A nanobody against a Nostoc transcriptional regulator

The chemical problem at this site is how to cover exposed hydrophobic side chains while accommodating the charges around them. The target, a transcriptional regulator from Nostoc, presents both on a surface of helices, strands and loops. The structures, and every gain, loss or tie described here, are computational estimates rather than measurements.

Target sequence: MLEKSRRIPIQRMVKYIDLSKFWTEESDLSIETAHEKTGLNRRTLSSAKKGLLDRCQIDTLFKLKDLASDLAGREVSFDEIFKDDQA

Starting nanobody: QVQLQESGGGLVQAGGSLRLSCAASGSTSSIDLMGWYRQAPGKQRELVAVIGGDKIRYADSVKGRFTISRDNAKNTVYLQMDSLRPEDTAVYYCNAIALRHGIPVYWGQGTQVTVSS

Folding the sequences together gives this model.
């Protein structure tokens, strides 16, 4: 089988940062408390909660990953907080 | 468009060391994060280490044994893997992320690391 002649490297297109799998209505975490905890502005937090944050600074990404980990009670990888636009 | 090329994989005995390299080419000025993931047979791909700006993060399973570093002049990241164990056996993938609008994510083709007893 000539896999190489047809094969193109897989490139995953990610559209949003999305905490909605971890930050649900059951999480008992308000935007205000998240702001106090992370220092991130409320608009960024709201967009991430809704799965609609489409850009950020490096610092912000790490803080959102840490927030997701806290919400999940385990280490959450970066792959788990990305949502591609094909979903 | 960014292309990533991994190198440095191979066969090594437990307790040994390997250094992986990942060279980025193309439109590299927009890359914010580079890192390494690995996937063992029958398992999901997992984060190993990531570097961006002045931030470095490691998976708990590799802390103290693996070191990620970056050569800014060469657009290359390295993963120094020491005290290797059979459970580190996996395909290791280089990853690059731009945090601009649309958040493109790029992957290398992977390099096999095999740690034998």
């Amino acid at each position: 089988m000539l896999e190489k002649s047809r094969r193109i490297p897989i490139q995953r297109m990610v559209k949003y940062i999305d905490l909605s799998k971890f930050w649900t209505e059951e999480s008992d975490l308000s935007i205000e408390t998240a702001h106090e905890k992370t220092g991130l502005n409320r608009r960024t937090l709201s967009s991430a909660k809704k799965g609609l944050l489409d850009r950020c600074q490096i610092d912000t990404l790490f803080k959102l990953k840490d927030l997701a980990s806290d919400l999940a009670g385990r280490e959450v990888s970066f792959d788990e907080i990305f949502k591609d636009d094909q979903a | 468009q960014v292309q990533l090329q991994e190198s440095g994989g191979g066969l090594v005995q437990a307790g040994g060391s390997l250094r992986l390299s990942c060279a980025a080419s193309g439109s590299t000025s927009s890359i914010d994060l580079m890192g390494w993931y690995r996937q063992a047979p029958g398992k999901q791909r997992e984060l190993v280490a990531v570097i961006g700006g002045d931030k470095i993060r490691y998976a708990d399973s590799v802390k103290g044994r693996f070191t990620i570093s970056r050569d800014n002049a060469k657009n290359t990241v390295y993963l120094q893997m020491d005290s290797l164990r059979p459970e580190d056996t996996a395909v290791y993938y280089c990853n690059a992320i731009a945090l601009r609008h649309g958040i493109p994510v790029y992957w290398g083709q992977g390099t096999q690391v095999t740690v034998s007893s």

Numbering is sequential along each chain, not by an antibody scheme. Initially, the binder's CDR1 and CDR2 lie against the target helix bearing Ile58, Leu61 and Phe62, while CDR3 reaches target Ile17, Asp54 and Phe82. Each round makes swaps in the best binder so far, the template, and is compared with it.

Round 1 makes Gly102→Ser and Tyr106→Thr in CDR3, and engagement with the target likely fades. Gly102 had a backbone hydrogen bond with target Asp54, and Tyr106 grazed target Gln11. The variant has no reliable pose, so any explanation, such as the loop needing glycine's flexibility, is a guess.

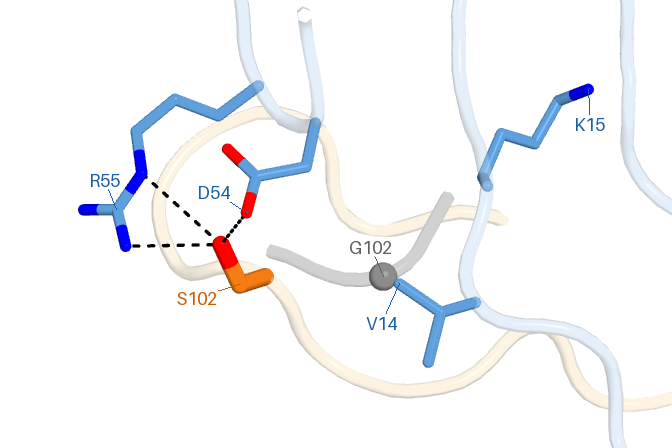
Gly102→Ser near target Val14, Lys15, Asp54 and Arg55, with the old side chain gray, the new one orange and target residues blue. In every panel, a dashed line is a polar contact in that particular model; the text counts only contacts that most of the models share.

Round 2 combines Leu33→Ile in CDR1, Arg57→Gln in CDR2 and Pro104→Phe in CDR3, giving a stronger predicted binder. Arg57 formed a salt bridge with target Asp66 but sat near the like charge of target Lys65. Neutral Gln57 hydrogen-bonds to that lysine and still packs on target Phe62, plausibly relieving repulsion. Ile33 keeps target Phe62 and exchanges Leu61 for Ile58, while Phe104, like the proline, only brushes target Met13. Credit cannot be divided, and all three enter the template.

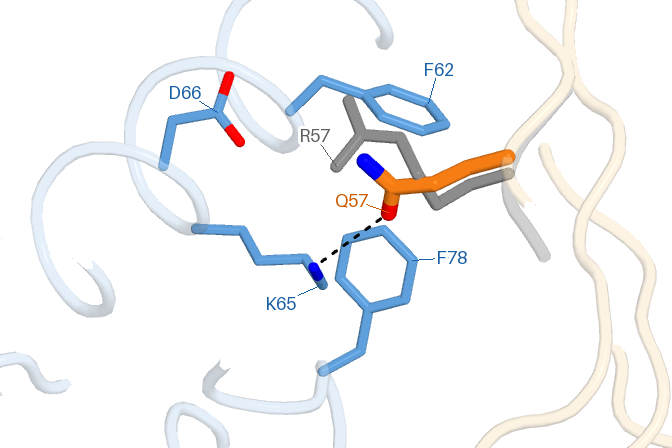
Arg57→Gln beside target Phe62, Lys65, Asp66 and Phe78.

Round 3 tries Arg100→Ala and Ile103→Leu in CDR3, which appear neutral in the model. Ala100 gives up packing on target Gln57. Leu103 keeps target Ile17 and Phe82, but its backbone bonds to target Val14 instead of Lys15 and Asp54. The exchanges may balance, and the template stays.

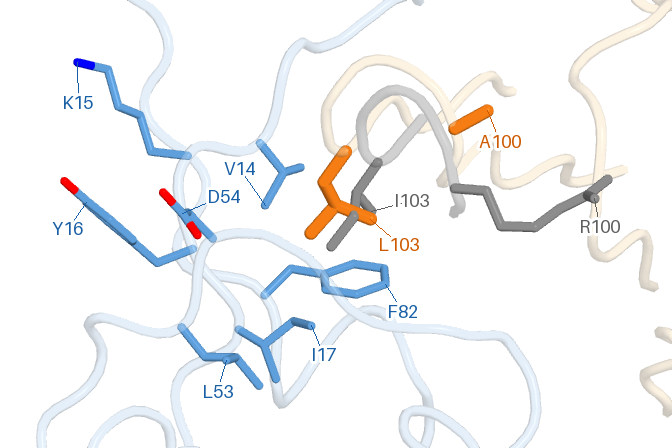
Ile103→Leu and Arg100→Ala, with target Val14, Ile17, Asp54 and Phe82.

In round 4, Leu99→Tyr and Ile103→Arg, both in CDR3, have no predicted effect on binding. Arg103 gains a salt bridge with target Asp54 but approaches target Arg55 and abandons Ile17 and Phe82. Tyr99 picks up those hydrophobic residues while leaving target Ile58, so it may be compensating. Neither swap is kept.

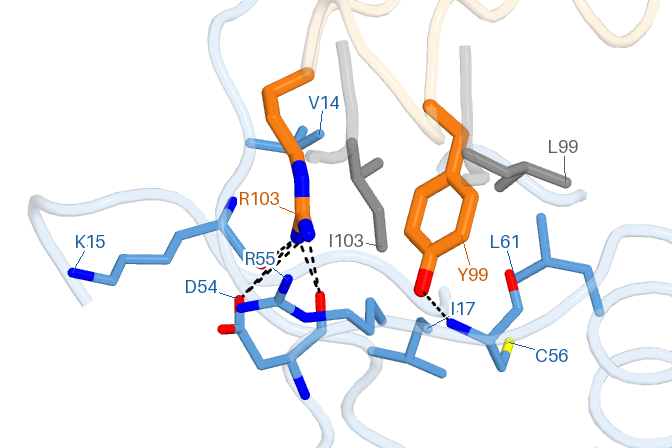
Ile103→Arg and Leu99→Tyr, with target Ile17, Asp54, Arg55 and Leu61.

Round 5 brings Ile33→Leu, Lys55→Ile in CDR2 and Phe104→Pro, and is predicted to underperform the template badly. Two swaps undo changes from round 2, and the third removes Lys55's salt bridge with target Asp59. With no dependable pose, the contacts cannot identify a culprit.

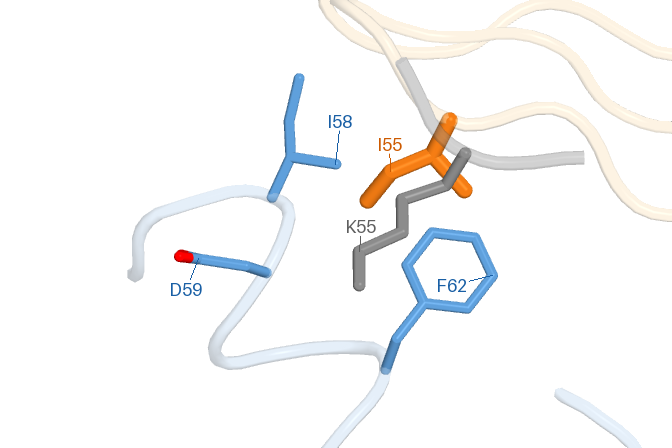
Lys55→Ile near target Ile58, Asp59 and Phe62.

For round 6, His101→Phe and Phe104→Ile in CDR3, the short version is likely better binding. His101 hardly reached target Arg55, and Phe101 has no lasting contact. Ile104, however, packs on target Gln11 and Met13, and binder residues 103 and 105 gain backbone hydrogen bonds with target Val14 and Arg12. Isoleucine favors extended backbone, so it may help CDR3 pair with this target strand, though its effect is not isolated. Both swaps join the template.

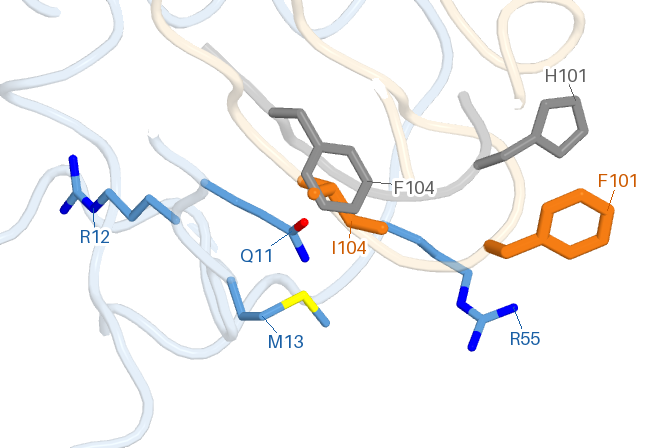
Phe104→Ile and His101→Phe, with target Gln11, Arg12, Met13 and Arg55.

With Gly53→Arg in CDR2 and Ile97→Val and Ile104→Pro in CDR3, round 7's engagement likely falls sharply. Gly53 lay at the edge of target Ile58, Ile97 packed on target Phe78 and Phe82, and Ile104 on the target strand. Crowding or lost packing could be responsible, but no trustworthy pose emerges.

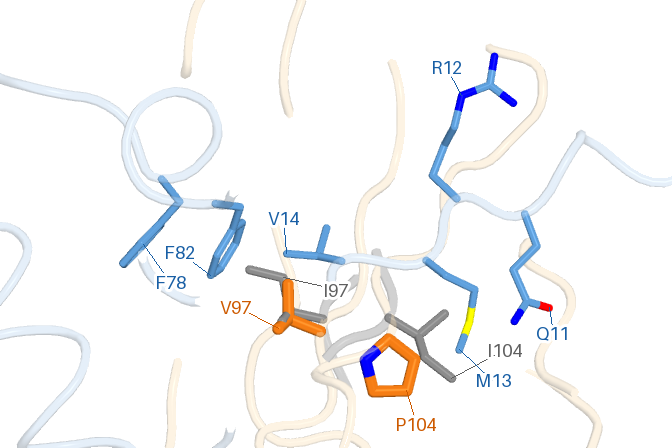
Ile104→Pro and Ile97→Val, with target Gln11, Met13, Phe78 and Phe82.

Round 8, Lys55→Arg with Ile104→Pro, yields a weaker predicted binder. Arg55 keeps target Phe62 and adds a salt bridge with Asp59, but comes near target Lys63. Pro104 holds target Met13 and loses Gln11, while binder Ile103 slips off target Phe82. Looser CDR3 packing may outweigh the new ion pair.

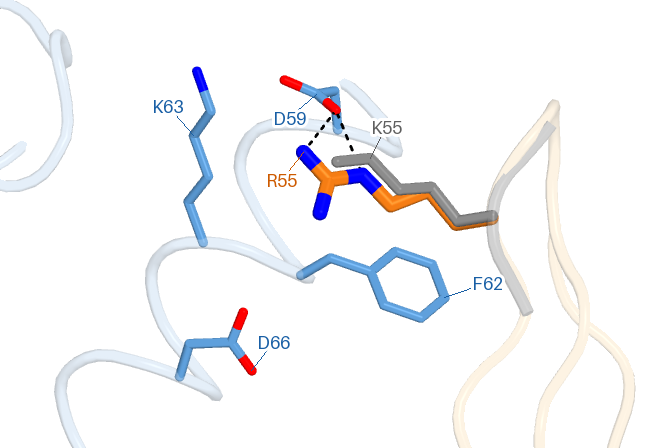
Lys55→Arg among target Asp59, Phe62, Lys63 and Asp66.

Round 9 pairs Ile103→Leu with Val105→Thr in CDR3, and appears to compromise modelled binding. Both residues retain their backbone bonds and packing, and Leu103 adds target Tyr16, so the contacts don't explain the loss. Since leucine was tolerated in round 3, I suspect threonine's hydroxyl suits target Phe82 less well than valine's methyl.

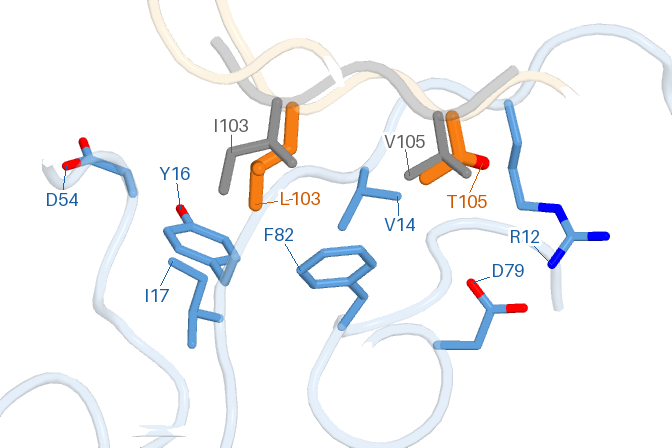
Ile103→Leu and Val105→Thr, with target Arg12, Val14, Ile17 and Phe82.

In round 10, Gly52→Tyr and Gly53→Ile in CDR2 greatly weaken predicted binding. Tyr52 packs on target Ile58 and Phe62, which glycine only skimmed, Ile53 adds little, and binder Lys55 loses target Phe62. The glycines may permit a turn or close approach that larger residues disturb.

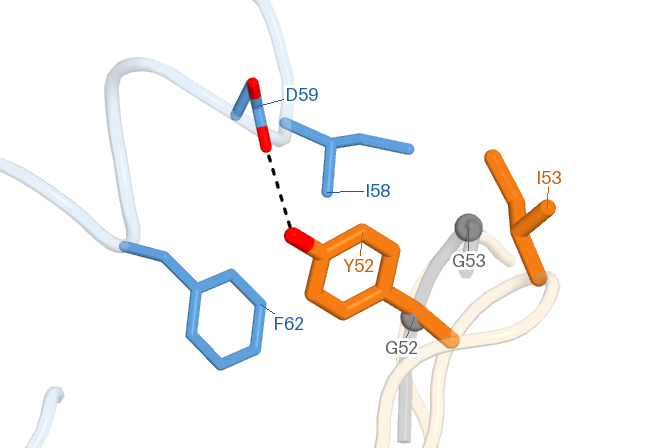
Gly52→Tyr and Gly53→Ile facing target Ile58, Asp59 and Phe62.

Round 11, Asp32→Thr in CDR1 with Leu99→Pro, ranks far below the template in the predictions. Thr32 still packs on target Ile58, but Pro99 forfeits leucine's hold on target Ile58 and Leu61 and merely grazes Cys56. Uncovering that hydrophobic patch seems the likelier cost.

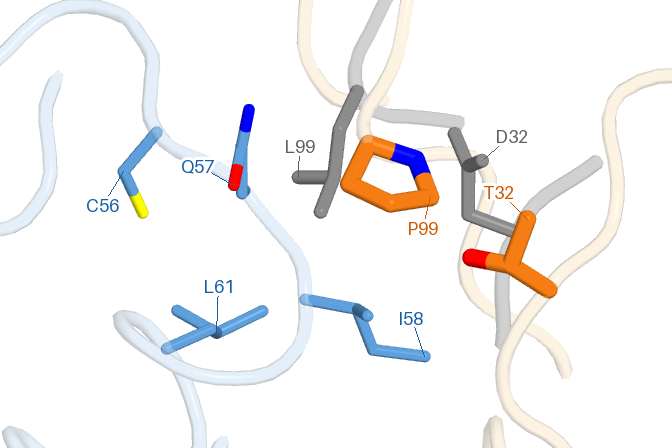
Leu99→Pro and Asp32→Thr, with target Cys56, Gln57, Ile58 and Leu61.

Round 12's Gln57→Phe and Val105→Arg likely mean worse binding. Phe57 leaves target Phe62 and cannot replace glutamine's hydrogen bonds, now made to both Lys65 and Asp66 of the target. Arg105 gains a salt bridge with target Asp79 but nears Lys15 and loses Phe82. The backbone bonds to target Arg12 and Val14 also go, suggesting that the strand pairing comes apart.

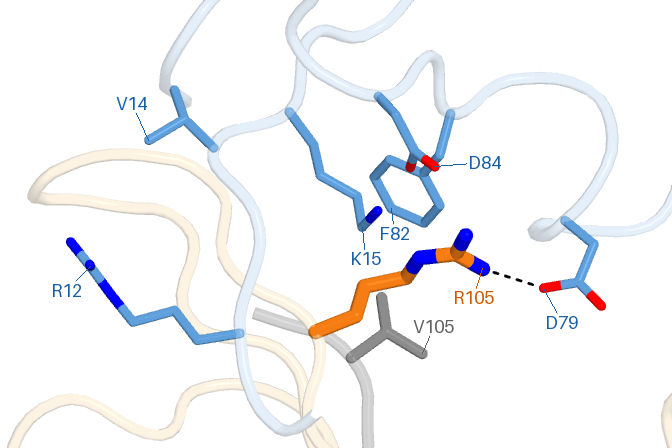
Val105→Arg, with target Arg12, Lys15, Asp79 and Phe82.

Round 13 makes Gly52→Phe, Gly53→Leu and Ile97→Thr, and engagement likely drops steeply. No credible pose is available to interpret. The swaps both enlarge the CDR2 glycines and put a polar group where isoleucine met target Phe78 and Phe82, and either could hurt.

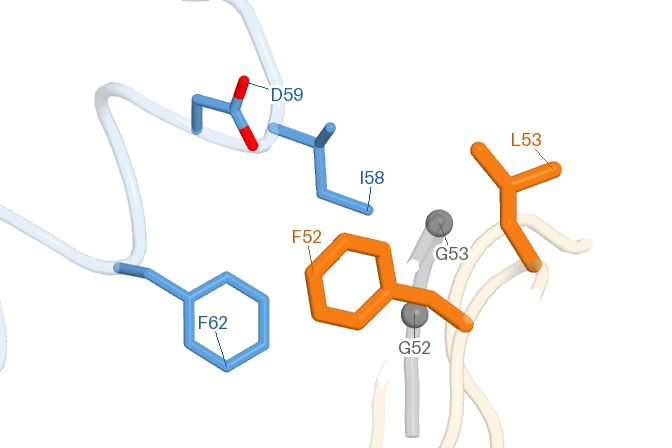
Gly52→Phe and Gly53→Leu near target Ile58, Asp59 and Phe62.

Round 14, Ile103→Tyr with Tyr106→Ser, produces a much weaker predicted binder. Tyr103 keeps isoleucine's contacts and adds more, including hydrogen bonds to the backbone of target Arg55 and Cys56. Ser106 trades packing on target Gln11 for a hydrogen bond. These contacts don't account for the drop, though round 1 also lost ground when Tyr106 was replaced.

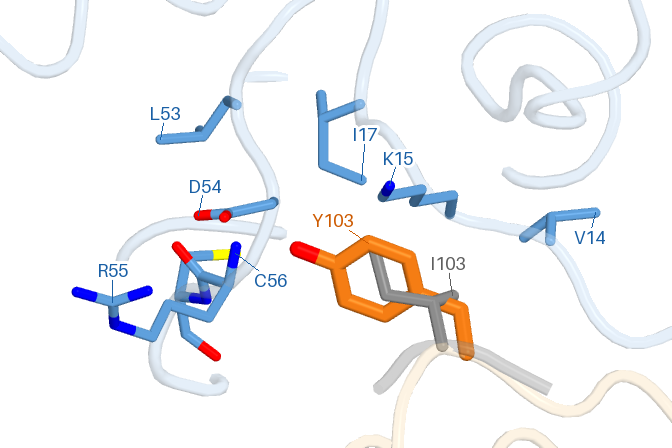
Ile103→Tyr, with target Val14, Ile17, Arg55 and Cys56.

Round 15's Asp32→Tyr and Ile104→Tyr appear to compromise binding severely in the model. Tyr32 scarcely reaches target Ile58, where aspartate packed, and Tyr104 keeps target Met13 but loses Gln11. Both rings seem to fit less well than the smaller side chains.

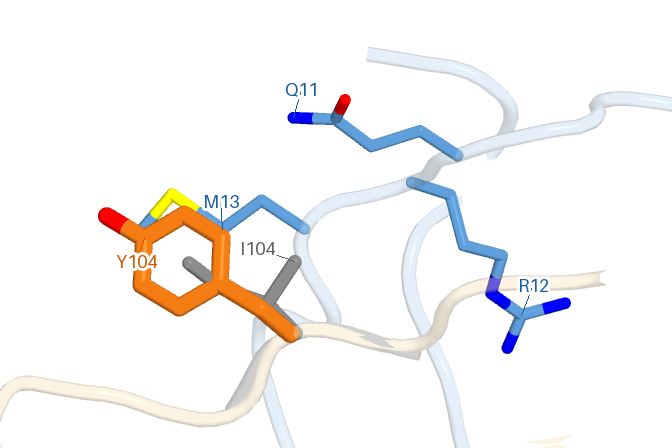
Ile104→Tyr beside target Gln11, Arg12 and Met13.

In round 16, Met34→Val in CDR1 and Lys55→Ile improve predicted binding. Lysine in this template only packed on target Phe62, whereas Ile55 packs on target Asp59 too, and may cover the ring without the cost of burying a charge. Residue 34 has no steady target contact before or after, so any contribution is presumably indirect. Both are carried forward, which suggests Ile55 alone did not sink round 5.

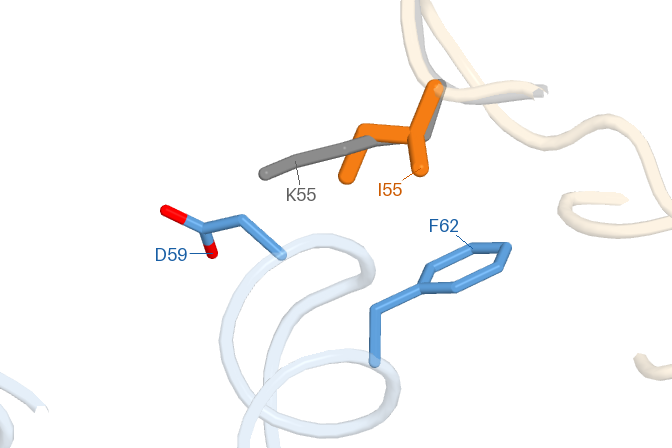
Lys55→Ile against target Asp59 and Phe62.

Round 17, Gly52→Ala with Gln57→Tyr, is predicted to trail the template by a wide margin. Ala52 packs on target Phe62, but binder Ile33 loses that ring. Tyr57 turns to target Glu75, abandoning Phe62, Lys65 and Asp66. As with Phe57, an aromatic seems unable to do glutamine's job.

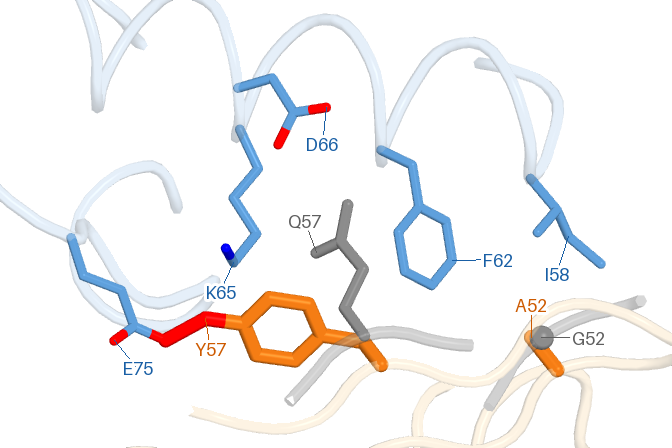
Gln57→Tyr and Gly52→Ala, with target Phe62, Lys65, Asp66 and Glu75.

For round 18, Gln57→Lys and Ile104→Pro, the expectation is much worse binding. Lys57 keeps target Phe62 and forms a salt bridge with Asp66, but loses the hydrogen bond to target Lys65. Pro104 again lets go of target Gln11, and either loss could matter.

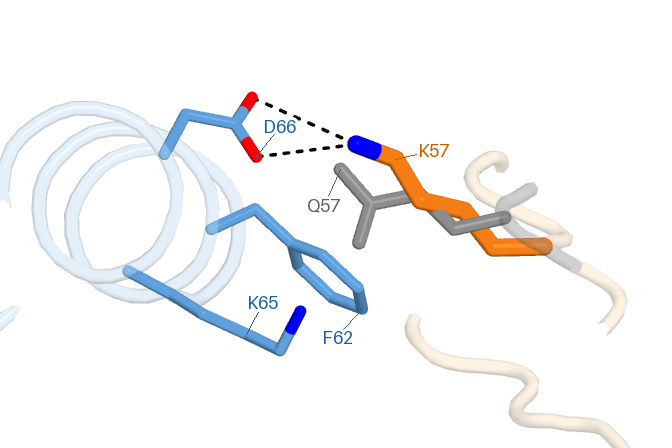
Gln57→Lys beside target Phe62, Lys65 and Asp66.

The best design is therefore the round 16 template, with a confidently modelled interface and far better predicted binding than the start. It carries Leu33→Ile, Met34→Val, Lys55→Ile, Arg57→Gln, His101→Phe and Pro104→Ile.

Final nanobody: QVQLQESGGGLVQAGGSLRLSCAASGSTSSIDIVGWYRQAPGKQRELVAVIGGDIIQYADSVKGRFTISRDNAKNTVYLQMDSLRPEDTAVYYCNAIALRFGIIVYWGQGTQVTVSS

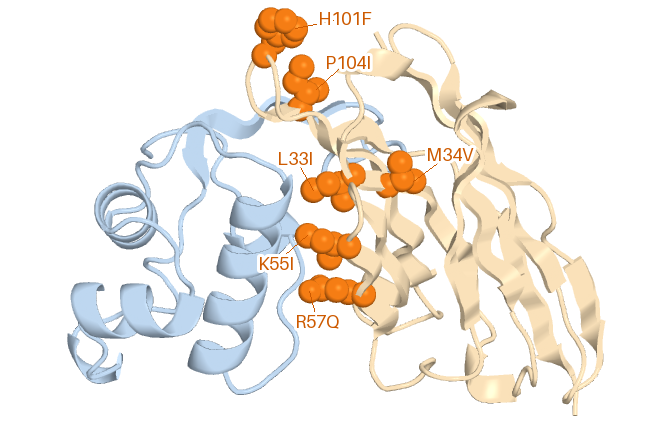
The final complex, with the target pale blue, the binder pale orange and side chains that differ from the start as orange spheres.

The predictions favor aliphatic side chains over the target's hydrophobic helical surface: binder Ile33, Val50 and Ile55 around Phe62, Leu99 on Ile58 and Leu61, and Ile97 on Phe78 and Phe82. At binder position 57 they favor neutral glutamine, which can hydrogen-bond to both Lys65 and Asp66 of the target. Along the target strand they favor β-branched, nonpolar residues at binder positions 103 to 105, with backbone bonds to Val14 and Arg12, followed by Tyr106 against Gln11.

They disfavor variants that replace the binder's glycines at 52 and 53, put proline at 99 or 104, or put an aromatic at 57, although each such swap came with others. Nor do extra contacts or salt bridges guarantee a predicted gain, as this surface seems to reward close fit and backbone pairing more than added bulk or charge.